Target, a PqqD family protein from Streptomyces: MFYRISEDLVWIAEEGEVRMYDAASGEFRTLNSTAAEVWPLLAEGATTEAICTEMARRYAPEDPDWGAQVAQDVRTFLAGLAEEGIVTEEEQSVAAEGAS

Starting binder, a 125-residue nanobody: QVQLVETGGGLVQAGGSLRLSCAASGRHFSLYTIAWFRQAPGTEREFVALIDFDGSTYYADSVKGRFVISRDNDKNMAYLQMNSLKSEDTAIYYCGARLLNLYSSLKQLEKSAYWGQGTQVTVSS

The predicted pose of the binder on its target:
């Protein structure tokens, strides 16, 4: 599973922030701090599992119970973006093999 | 998992001041964004103020300049100083916590935060 960014969203990531404009709603938003760390991973096409693993690595190294809590809160954040139309949850497609 | 208890509510005259406290238990308080929301009878819960884990603050327009949010990570406490109180500030005030600042909007923050039980603030004329 991964998330695809809405075609109606314009965004810029810089200096630990992600500034967004949603043309469908006319709303501006800013992601800061940790939310701004998640966004580039999502924008590069990382799976939900990979995003959660990376954030747990950053904020809960060597603490699996805390790492699971970080991962759960990342999942909740991503689901919230989807509910608001900022991203769409996609099933992980297996890339057509044989292309090189 | 963080648990939150609000204190400091009560009855106060319009123009007065009140300070709410939010006591947190659980691990890693310094990694949470802390928010105050309020709810008056017959209304939806409304954002008041937040302080994220790096100390950045945000206020609803209706309280800007009158309310000040702060935190003390050594004591696992957050505070809401409410000045120049008006009758429309009457509500149950809820302290909430969200790990890091992992929310997409104030509505999502409201839905996903860990909440305390609330404390009543009543502003009389």
């Amino acid at each position: 599973m991964f998330y695809r960014i809405s075609e109606d969203l314009v965004w810029i990531a810089e200096e630990g922030e992600v500034r967004m404009y949603d043309a469908a709603s006319g709303e501006f938003r800013t992601l800061n701090s940790t939310a701004a760390e998640v966004w580039p991973l999502l924008a590069e096409g990382a799976t939900t599992e990979a995003i959660c693993t990376e954030m747990a690595r950053r904020y809960a190294p060597e603490d699996p119970d805390w790492g699971a809590q970080v991962a759960q809160d990342v999942r909740t954040f991503l689901a919230g973006l989807a509910e608001e139309g900022i991203v769409t949850e996609e099933e992980q497609s297996v890339a057509a093999e044989g292309a090189s | 998992q963080v648990q939150l208890v609000e204190t400091g509510g009560g009855l106060v005259q319009a123009g007065g001041s009140l300070r709410l406290s939010c006591a947190a238990s659980g691990r890693h308080f310094s990694l949470y964004t802390i928010a105050w929301f309020r709810q008056a009878p017959g209304t939806e819960r409304e954002f008041v103020a937040l302080i994220d884990f790096d100390g950045s603050t945000y206020y609803a327009d209706s309280v800007k300049g009158r309310f000040v949010i702060s935190r003390d990570n050594d004591k696992n406490m957050a505070y809401l100083q409410m000045n120049s109180l008006k009758s429309e500030d009457t509500a149950i005030y809820y302290c909430g916590a969200r790990l890091l600042n992992l929310y997409s909007s104030l509505k999502q923050l409201e839905k996903s935060a860990y909440w305390g039980q609330g404390t009543q603030v009543t502003v009389s004329s």

The site spans the target's strand F28 to L31, the adjoining N32, and helical residues including T34, Y59, W66, D73, F77 and E84. Initially, the binder's CDR1 loop gathers around target W66, while CDR3 supplies most other contacts, with leucines 99, 100 and 102 lying against the helices. Numbering runs sequentially along each chain, without an antibody scheme.

Every structure and binding outcome here comes from computation, and none from measurement. Each variant makes replacements in the parent, the best binder so far.

Problem: What happens to binding when the binder carries L100D, L102N and S104L?

Solution: Predicted binding deteriorates sharply. In the parent, L100 rests on target T34 and Y59, L102 on target T34, D73, V74 and F77, and S104 hydrogen-bonds to target E84. The variant has no reliable pose. Making two packing leucines polar is plausibly costly, but the three effects cannot be separated.

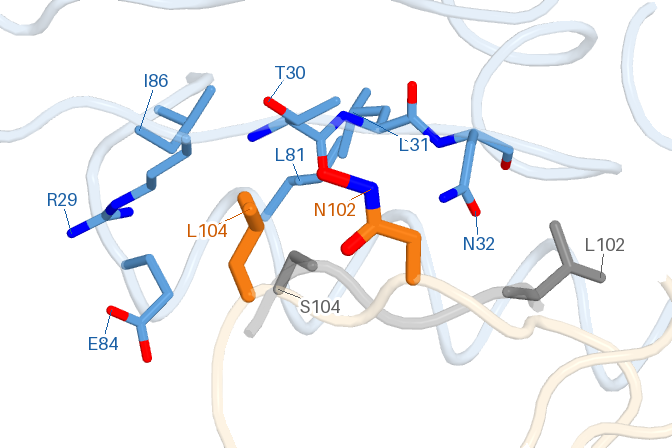
S104L and L102N near target R29, L31, L81 and E84, with old side chains gray, new ones orange and target residues blue. Only one of the repeated predictions is pictured each time, with dashes for its possible hydrogen bonds; some don't hold up in repeat predictions, and the text doesn't count them.

Problem: Do Y32R, N101K and S105N leave the target bound more firmly than the parent does?

Solution: No, less firmly, by prediction. The parent's Y32 leans on target W66, N101 hydrogen-bonds to the backbone of target N32, T34 and A35, and S105 bonds to target E84. The variant cannot be placed with confidence; its long, charged side chains may suit these close contacts poorly.

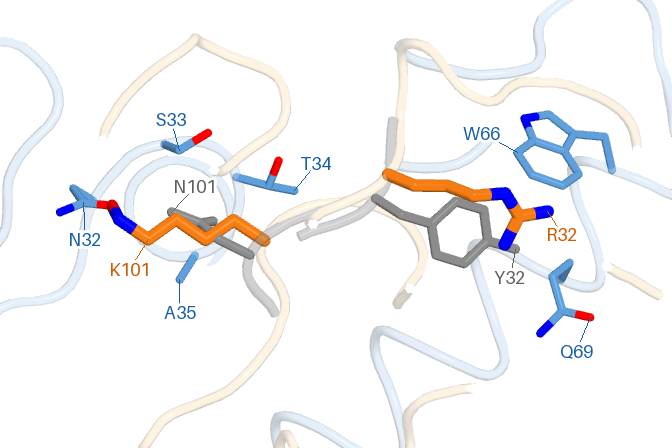
N101K and Y32R with target N32, T34, A35 and W66.

Problem: Is the S104D variant worse at binding than the parent?

Solution: No, it is predicted to be equivalent, so the parent stays. Serine contacts target L81 and E84, whereas aspartate, in a shifted pose, meets target R29 and bonds to the T30 backbone. Binder R98 loses its salt bridge to target D73, while L99 and L100 find new contacts. The gains and losses appear to cancel.

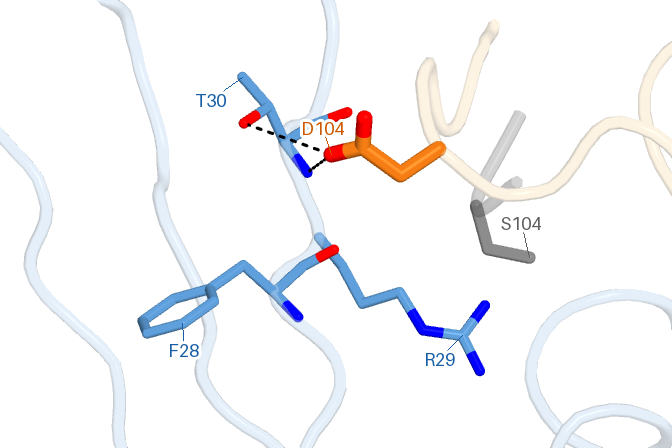
S104D by target F28, R29 and T30, with the old binder laid onto the new pose.

Problem: Do L31Y, D52R and L100I make this binder stickier?

Solution: No, it is modelled as less sticky. In the parent, L31 touches target W66, D52 grazes target S33, and L100 sits against target T34 and Y59. No dependable pose emerges, so contacts cannot tell whether added bulk, charge reversal or altered branching is responsible.

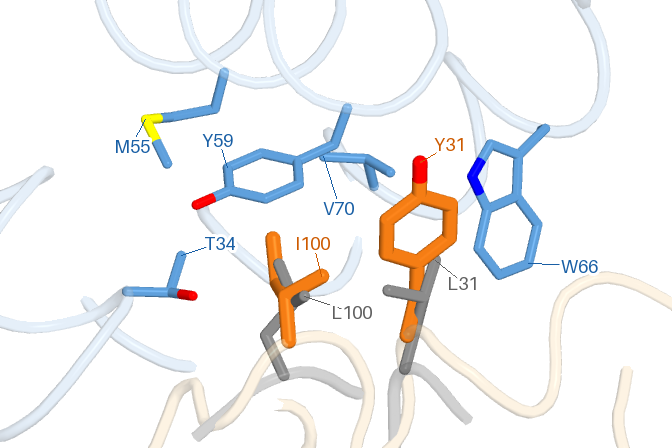
L100I and L31Y with target T34, Y59 and W66.

Problem: How does L102V affect the binder compared with the parent?

Solution: It probably outperforms the parent in computed binding, and is carried forward. The pose shifts: leucine lies on target T34, D73, V74 and F77, but valine lies on R29, L31 and L81. Binder L100 gains target A35 and L99 gains a backbone hydrogen bond to target N32, while R98 lets go of target D73. The benefit may come from CDR3 settling toward the target's strand.

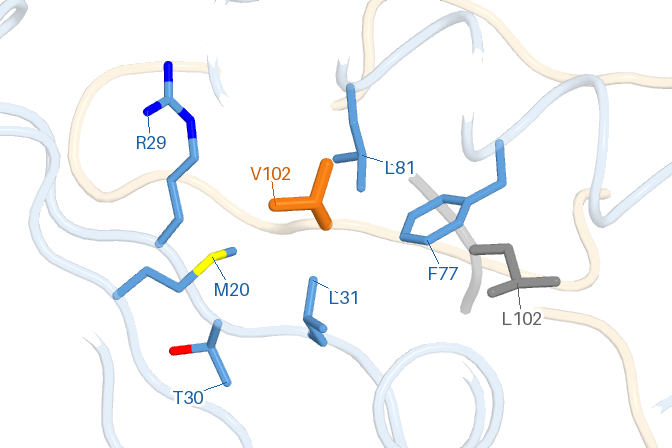
L102V by target R29, L31, F77 and L81, with the old binder laid onto the new pose.

Problem: Is L31Y expected to increase affinity?

Solution: No change is expected, and the parent stands. In CDR1, leucine now touches target Y59, and the larger tyrosine ring reaches both Y59 and W66. Binder S105 loses a backbone bond to target F28, perhaps offsetting the extra aromatic packing.

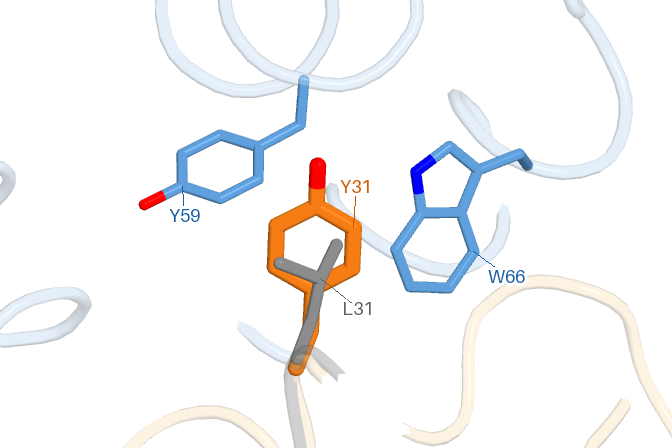
L31Y with target Y59 and W66.

Problem: What happens to binding with N101K and V102N?

Solution: It is predicted to deteriorate greatly. The parent's N101 holds target N32 through backbone hydrogen bonds, and V102 nestles against target R29, L31 and L81. The variant's pose is uncertain. A polar amide probably suits that largely greasy patch badly, though the lysine may also contribute.

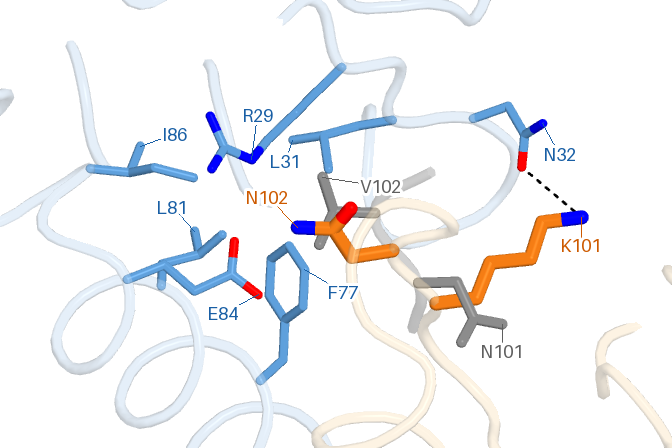
V102N and N101K with target R29, L31, N32 and L81.

Problem: Is the target held more firmly with Y32H and L106I?

Solution: No, about as firmly in the model, so neither is kept. Histidine 32 preserves tyrosine's packing on target W66 but not its hydrogen bond to Q69. Isoleucine 106 touches target E27 just as leucine does. New contacts from binder L109 and K111 to target G80 and T76 may compensate for the missing bond.

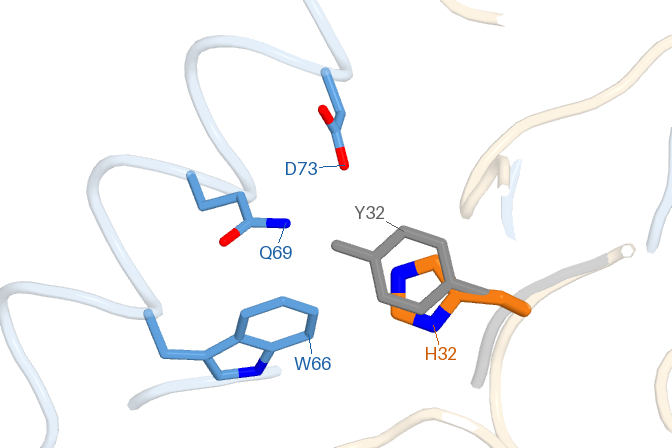
Y32H with target W66, Q69 and D73.

Problem: Is the variant with F53T and L99S a worse binder than the parent?

Solution: Yes, it is predicted to be much worse. The parent's F53, in CDR2, rests on target S33, and L99 covers target T34, V70 and D73. Both replacements trade a sizeable hydrophobic group for a small polar one, which may explain why no trustworthy pose is found.

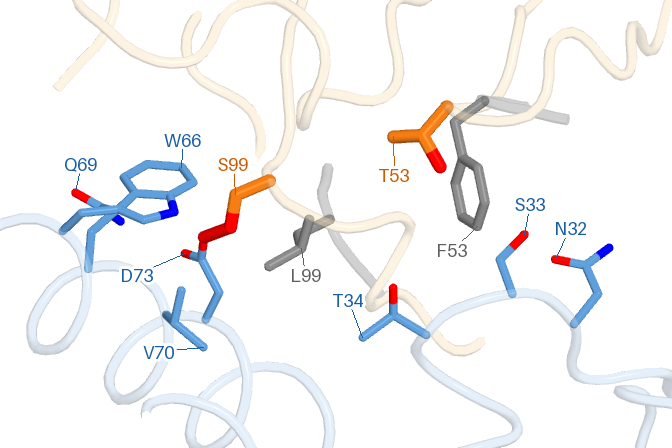
L99S and F53T with target S33, T34, V70 and D73.

Problem: Do L31Y, F53K and Y103R make the binder stickier?

Solution: Yes, stickier by prediction, and this variant becomes the parent. Y31 again adds target W66 to Y59. K53 exchanges phenylalanine's packing on target S33 for hydrogen bonds to T34 and Y59. R103 keeps tyrosine's backbone pairing with target T30 but no longer touches N32. Since L31Y alone changes little, the gain may involve the basic residues, which should suit this acidic target.

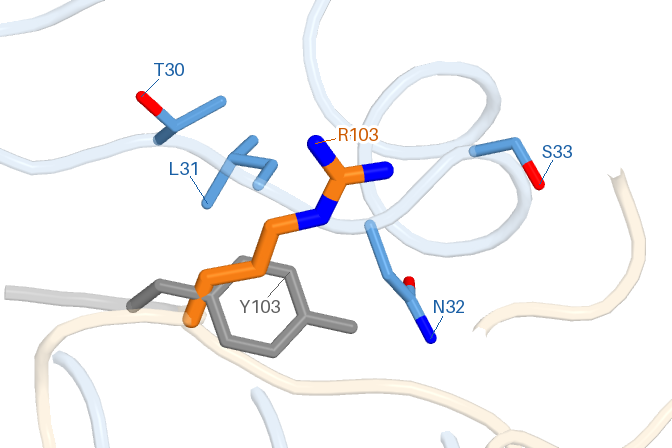
Y103R with target T30, L31, N32 and S33.

Problem: How does L100I compare with the parent?

Solution: It underperforms by a wide margin in predicted binding. Leucine 100 now fills a pocket formed by target T34, A35, V38, D73, V74 and F77. Isoleucine keeps all of these except V38. Branching closer to the backbone, it probably fits the pocket less deeply, and a new bond from binder D52 to target N32 does not make up the difference.

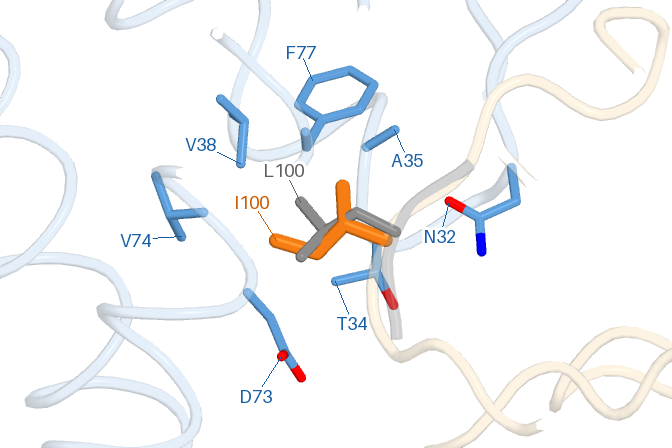
L100I among target T34, A35, V38, V74 and F77.

Problem: Are V102L and S112T expected to increase affinity?

Solution: Yes, an increase is expected, and both are kept. Valine 102 here touches only target R29 and L31, and the longer leucine also reaches L81. Threonine 112, like serine, sits on target T76. Either replacement could improve packing. Leucine returns to surroundings unlike those it started in, so the preferred size may depend on the pose.

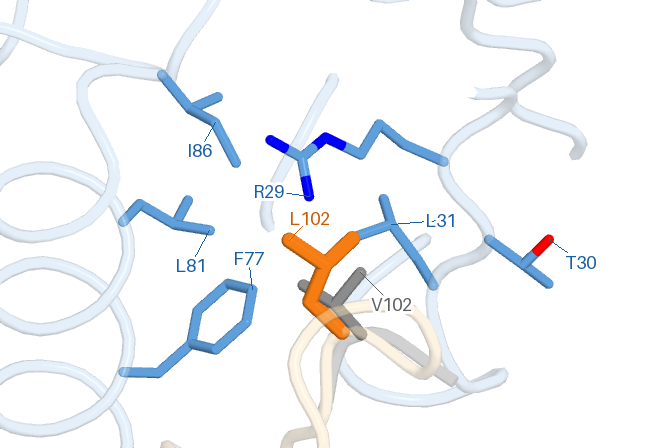
V102L with target R29, L31 and L81.

Problem: What happens to binding when the binder carries S104P?

Solution: Predicted binding improves, giving a new parent. Serine hydrogen-bonds to target R29; proline packs against that arginine and bonds to it through the backbone. Binder S105 and L106 also engage R29, although K111 loses its salt bridge to target E83. The proline ring plausibly holds CDR3 in a shape that cradles the arginine.

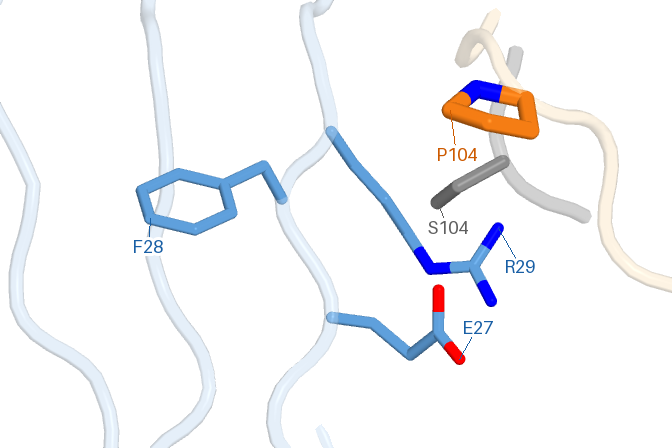
S104P with target E27, F28 and R29.

Problem: Do Y32H and P104V leave the target bound more firmly?

Solution: No, far less firmly, according to the prediction. Histidine 32 retains the contact with target W66. Valine 104 still touches target R29, but the backbone bonds to it from binder positions 104 and 105 disappear. As Y32H is tolerated in an earlier variant, losing proline is the likelier cause.

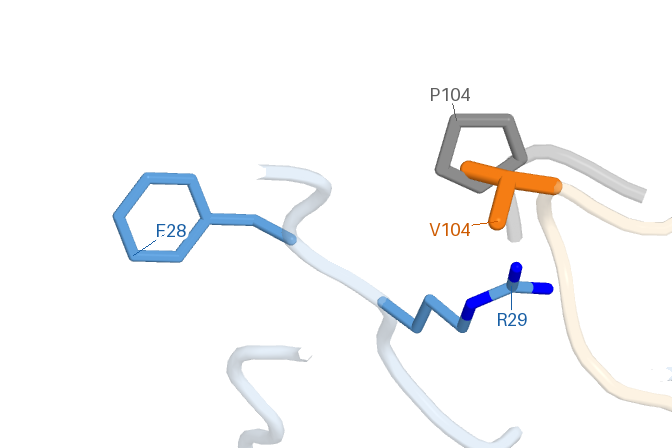
P104V with target F28 and R29.

Problem: Is the variant with L99Q, R103K and Y114I worse at binding?

Solution: Yes, far worse in the computation. Glutamine 99 gains a hydrogen bond to target D73 but gives up leucine's packing on V70. Lysine 103 keeps the backbone pairing with target T30, yet loses arginine's packing there and its salt bridge to E17. Isoleucine 114 lacks a hydroxyl, and tyrosine's bonds to target Q69 and D73 vanish. Any of these losses could matter.

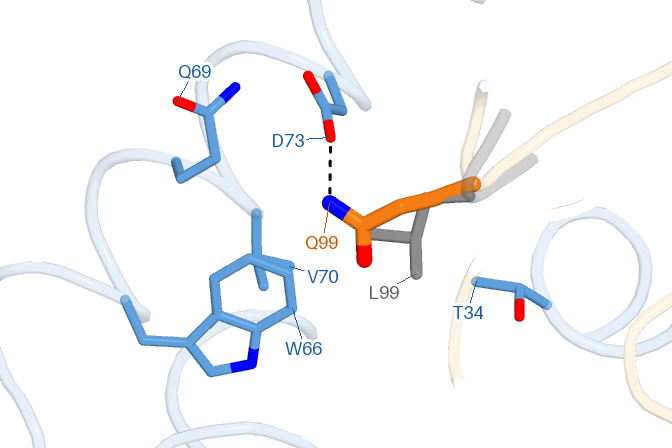
L99Q with target W66, V70 and D73.

Problem: Do L99F, L102V and Y114W make the binder stickier?

Solution: No, it is modelled as about equally sticky, and the parent remains. Phenylalanine 99 adds target T34, M55 and Y59 to leucine's contacts, and valine 102 adds target F77. Tryptophan 114 only brushes target Q69, without tyrosine's hydrogen bonds, and binder L100 slips off target V38. Broader packing may be balancing these losses.

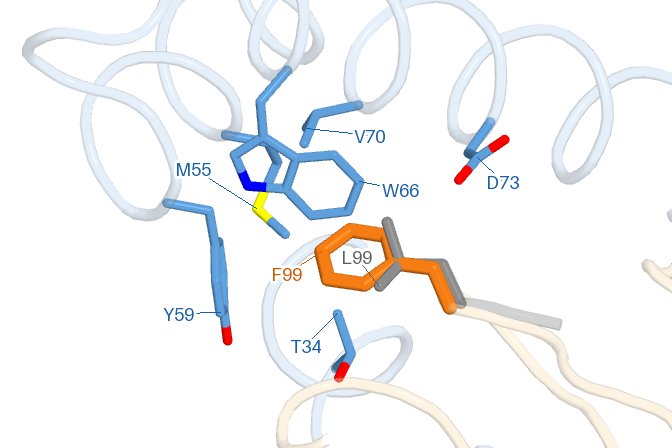
L99F with target T34, M55, Y59, W66 and V70.

Problem: How do I34M, N101S and Q108N affect the binder?

Solution: The variant outperforms the parent in predicted binding and replaces it. Serine 101 keeps asparagine's backbone bonds to target N32 and adds a side-chain bond. Where glutamine 108 merely rests on target E83 and E84, the shorter asparagine bonds to E83 and the G80 backbone. Binder K53 gains a salt bridge to target E37. Position 34, in CDR1, has no lasting target contact either way. The new polar bonds plausibly help, though no replacement is isolated.

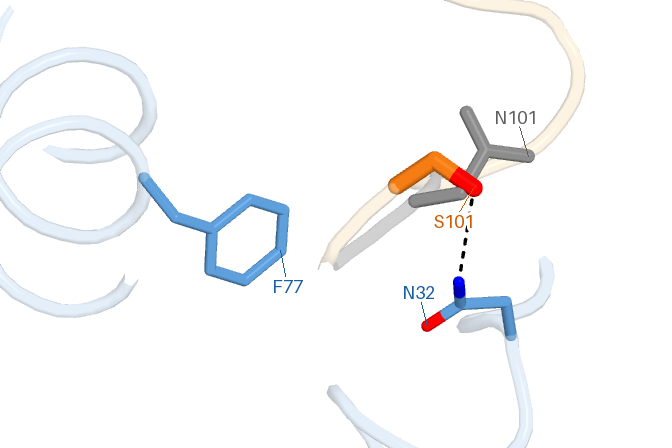
N101S with target N32 and F77.

Problem: Are S101N, P104Y and L106P expected to increase affinity?

Solution: No, a large decrease is expected. Asparagine 101 gives up serine's extra bond to target N32. Tyrosine 104 scarcely reaches target R29, and proline 106 loses leucine's packing on R29 and E84. Binder S105 also releases target R29, suggesting that the loop's hold on the arginine has come apart.

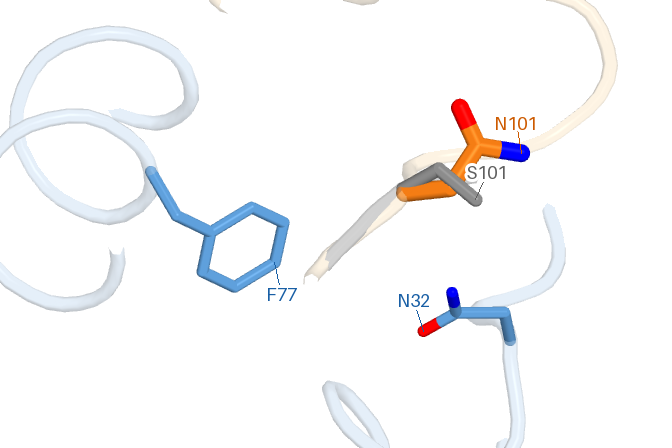
S101N with target N32 and F77.

Problem: What happens to binding with S101N and R103F?

Solution: It deteriorates steeply in the prediction. Asparagine 101 again lacks the extra bond to target N32, while phenylalanine 103 keeps arginine's contacts with target T30 but removes a positive charge. Binder K53, S105 and N108 lose bonds to target E37, R29 and G80, respectively. The local changes alone do not clearly explain so large a drop.

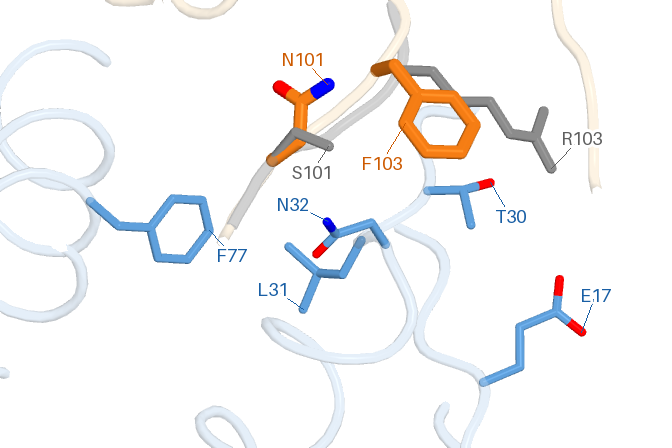
S101N and R103F with target E17, T30 and N32.

The best design carries L31Y, I34M, F53K, N101S, Y103R, S104P, Q108N and S112T. It is predicted to bind far better than the starting nanobody, with a confidently modelled interface.

Final binder: QVQLVETGGGLVQAGGSLRLSCAASGRHFSYYTMAWFRQAPGTEREFVALIDKDGSTYYADSVKGRFVISRDNDKNMAYLQMNSLKSEDTAIYYCGARLLSLRPSLKNLEKTAYWGQGTQVTVSS

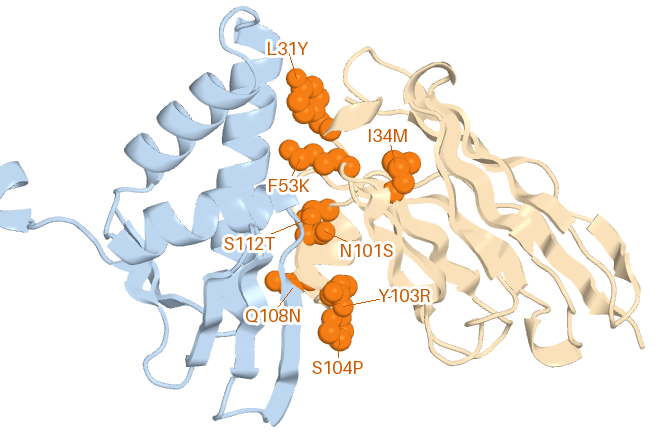
The final complex, with the target pale blue, the binder pale orange and side chains that differ from the start as orange spheres.

For this target, the predictions favor a CDR3 that anchors in the pocket between the helices and runs along the strand. Binder position 100 calls for leucine, reaching target V38, V74 and F77. Position 99 suits a large hydrophobic side chain against target W66 and V70, and 102 suits leucine or valine beside target L31. Positions 101 and 103 pair their backbones with target N32 and T30, and proline at 104 appears to organize the hold on target R29.

Around this core, the favored binder has aromatic CDR1 residues on target Y59 and W66, lysine at 53 near target E37, arginine at 103, and short hydrogen-bonding side chains at 101 and 108, although these preferences come from combined replacements. The clearest thing to avoid is isoleucine at 100. Variants with polar residues at 99, 100 or 102, lysine at 101, or valine or tyrosine in place of P104 also fare poorly in prediction, always alongside other changes.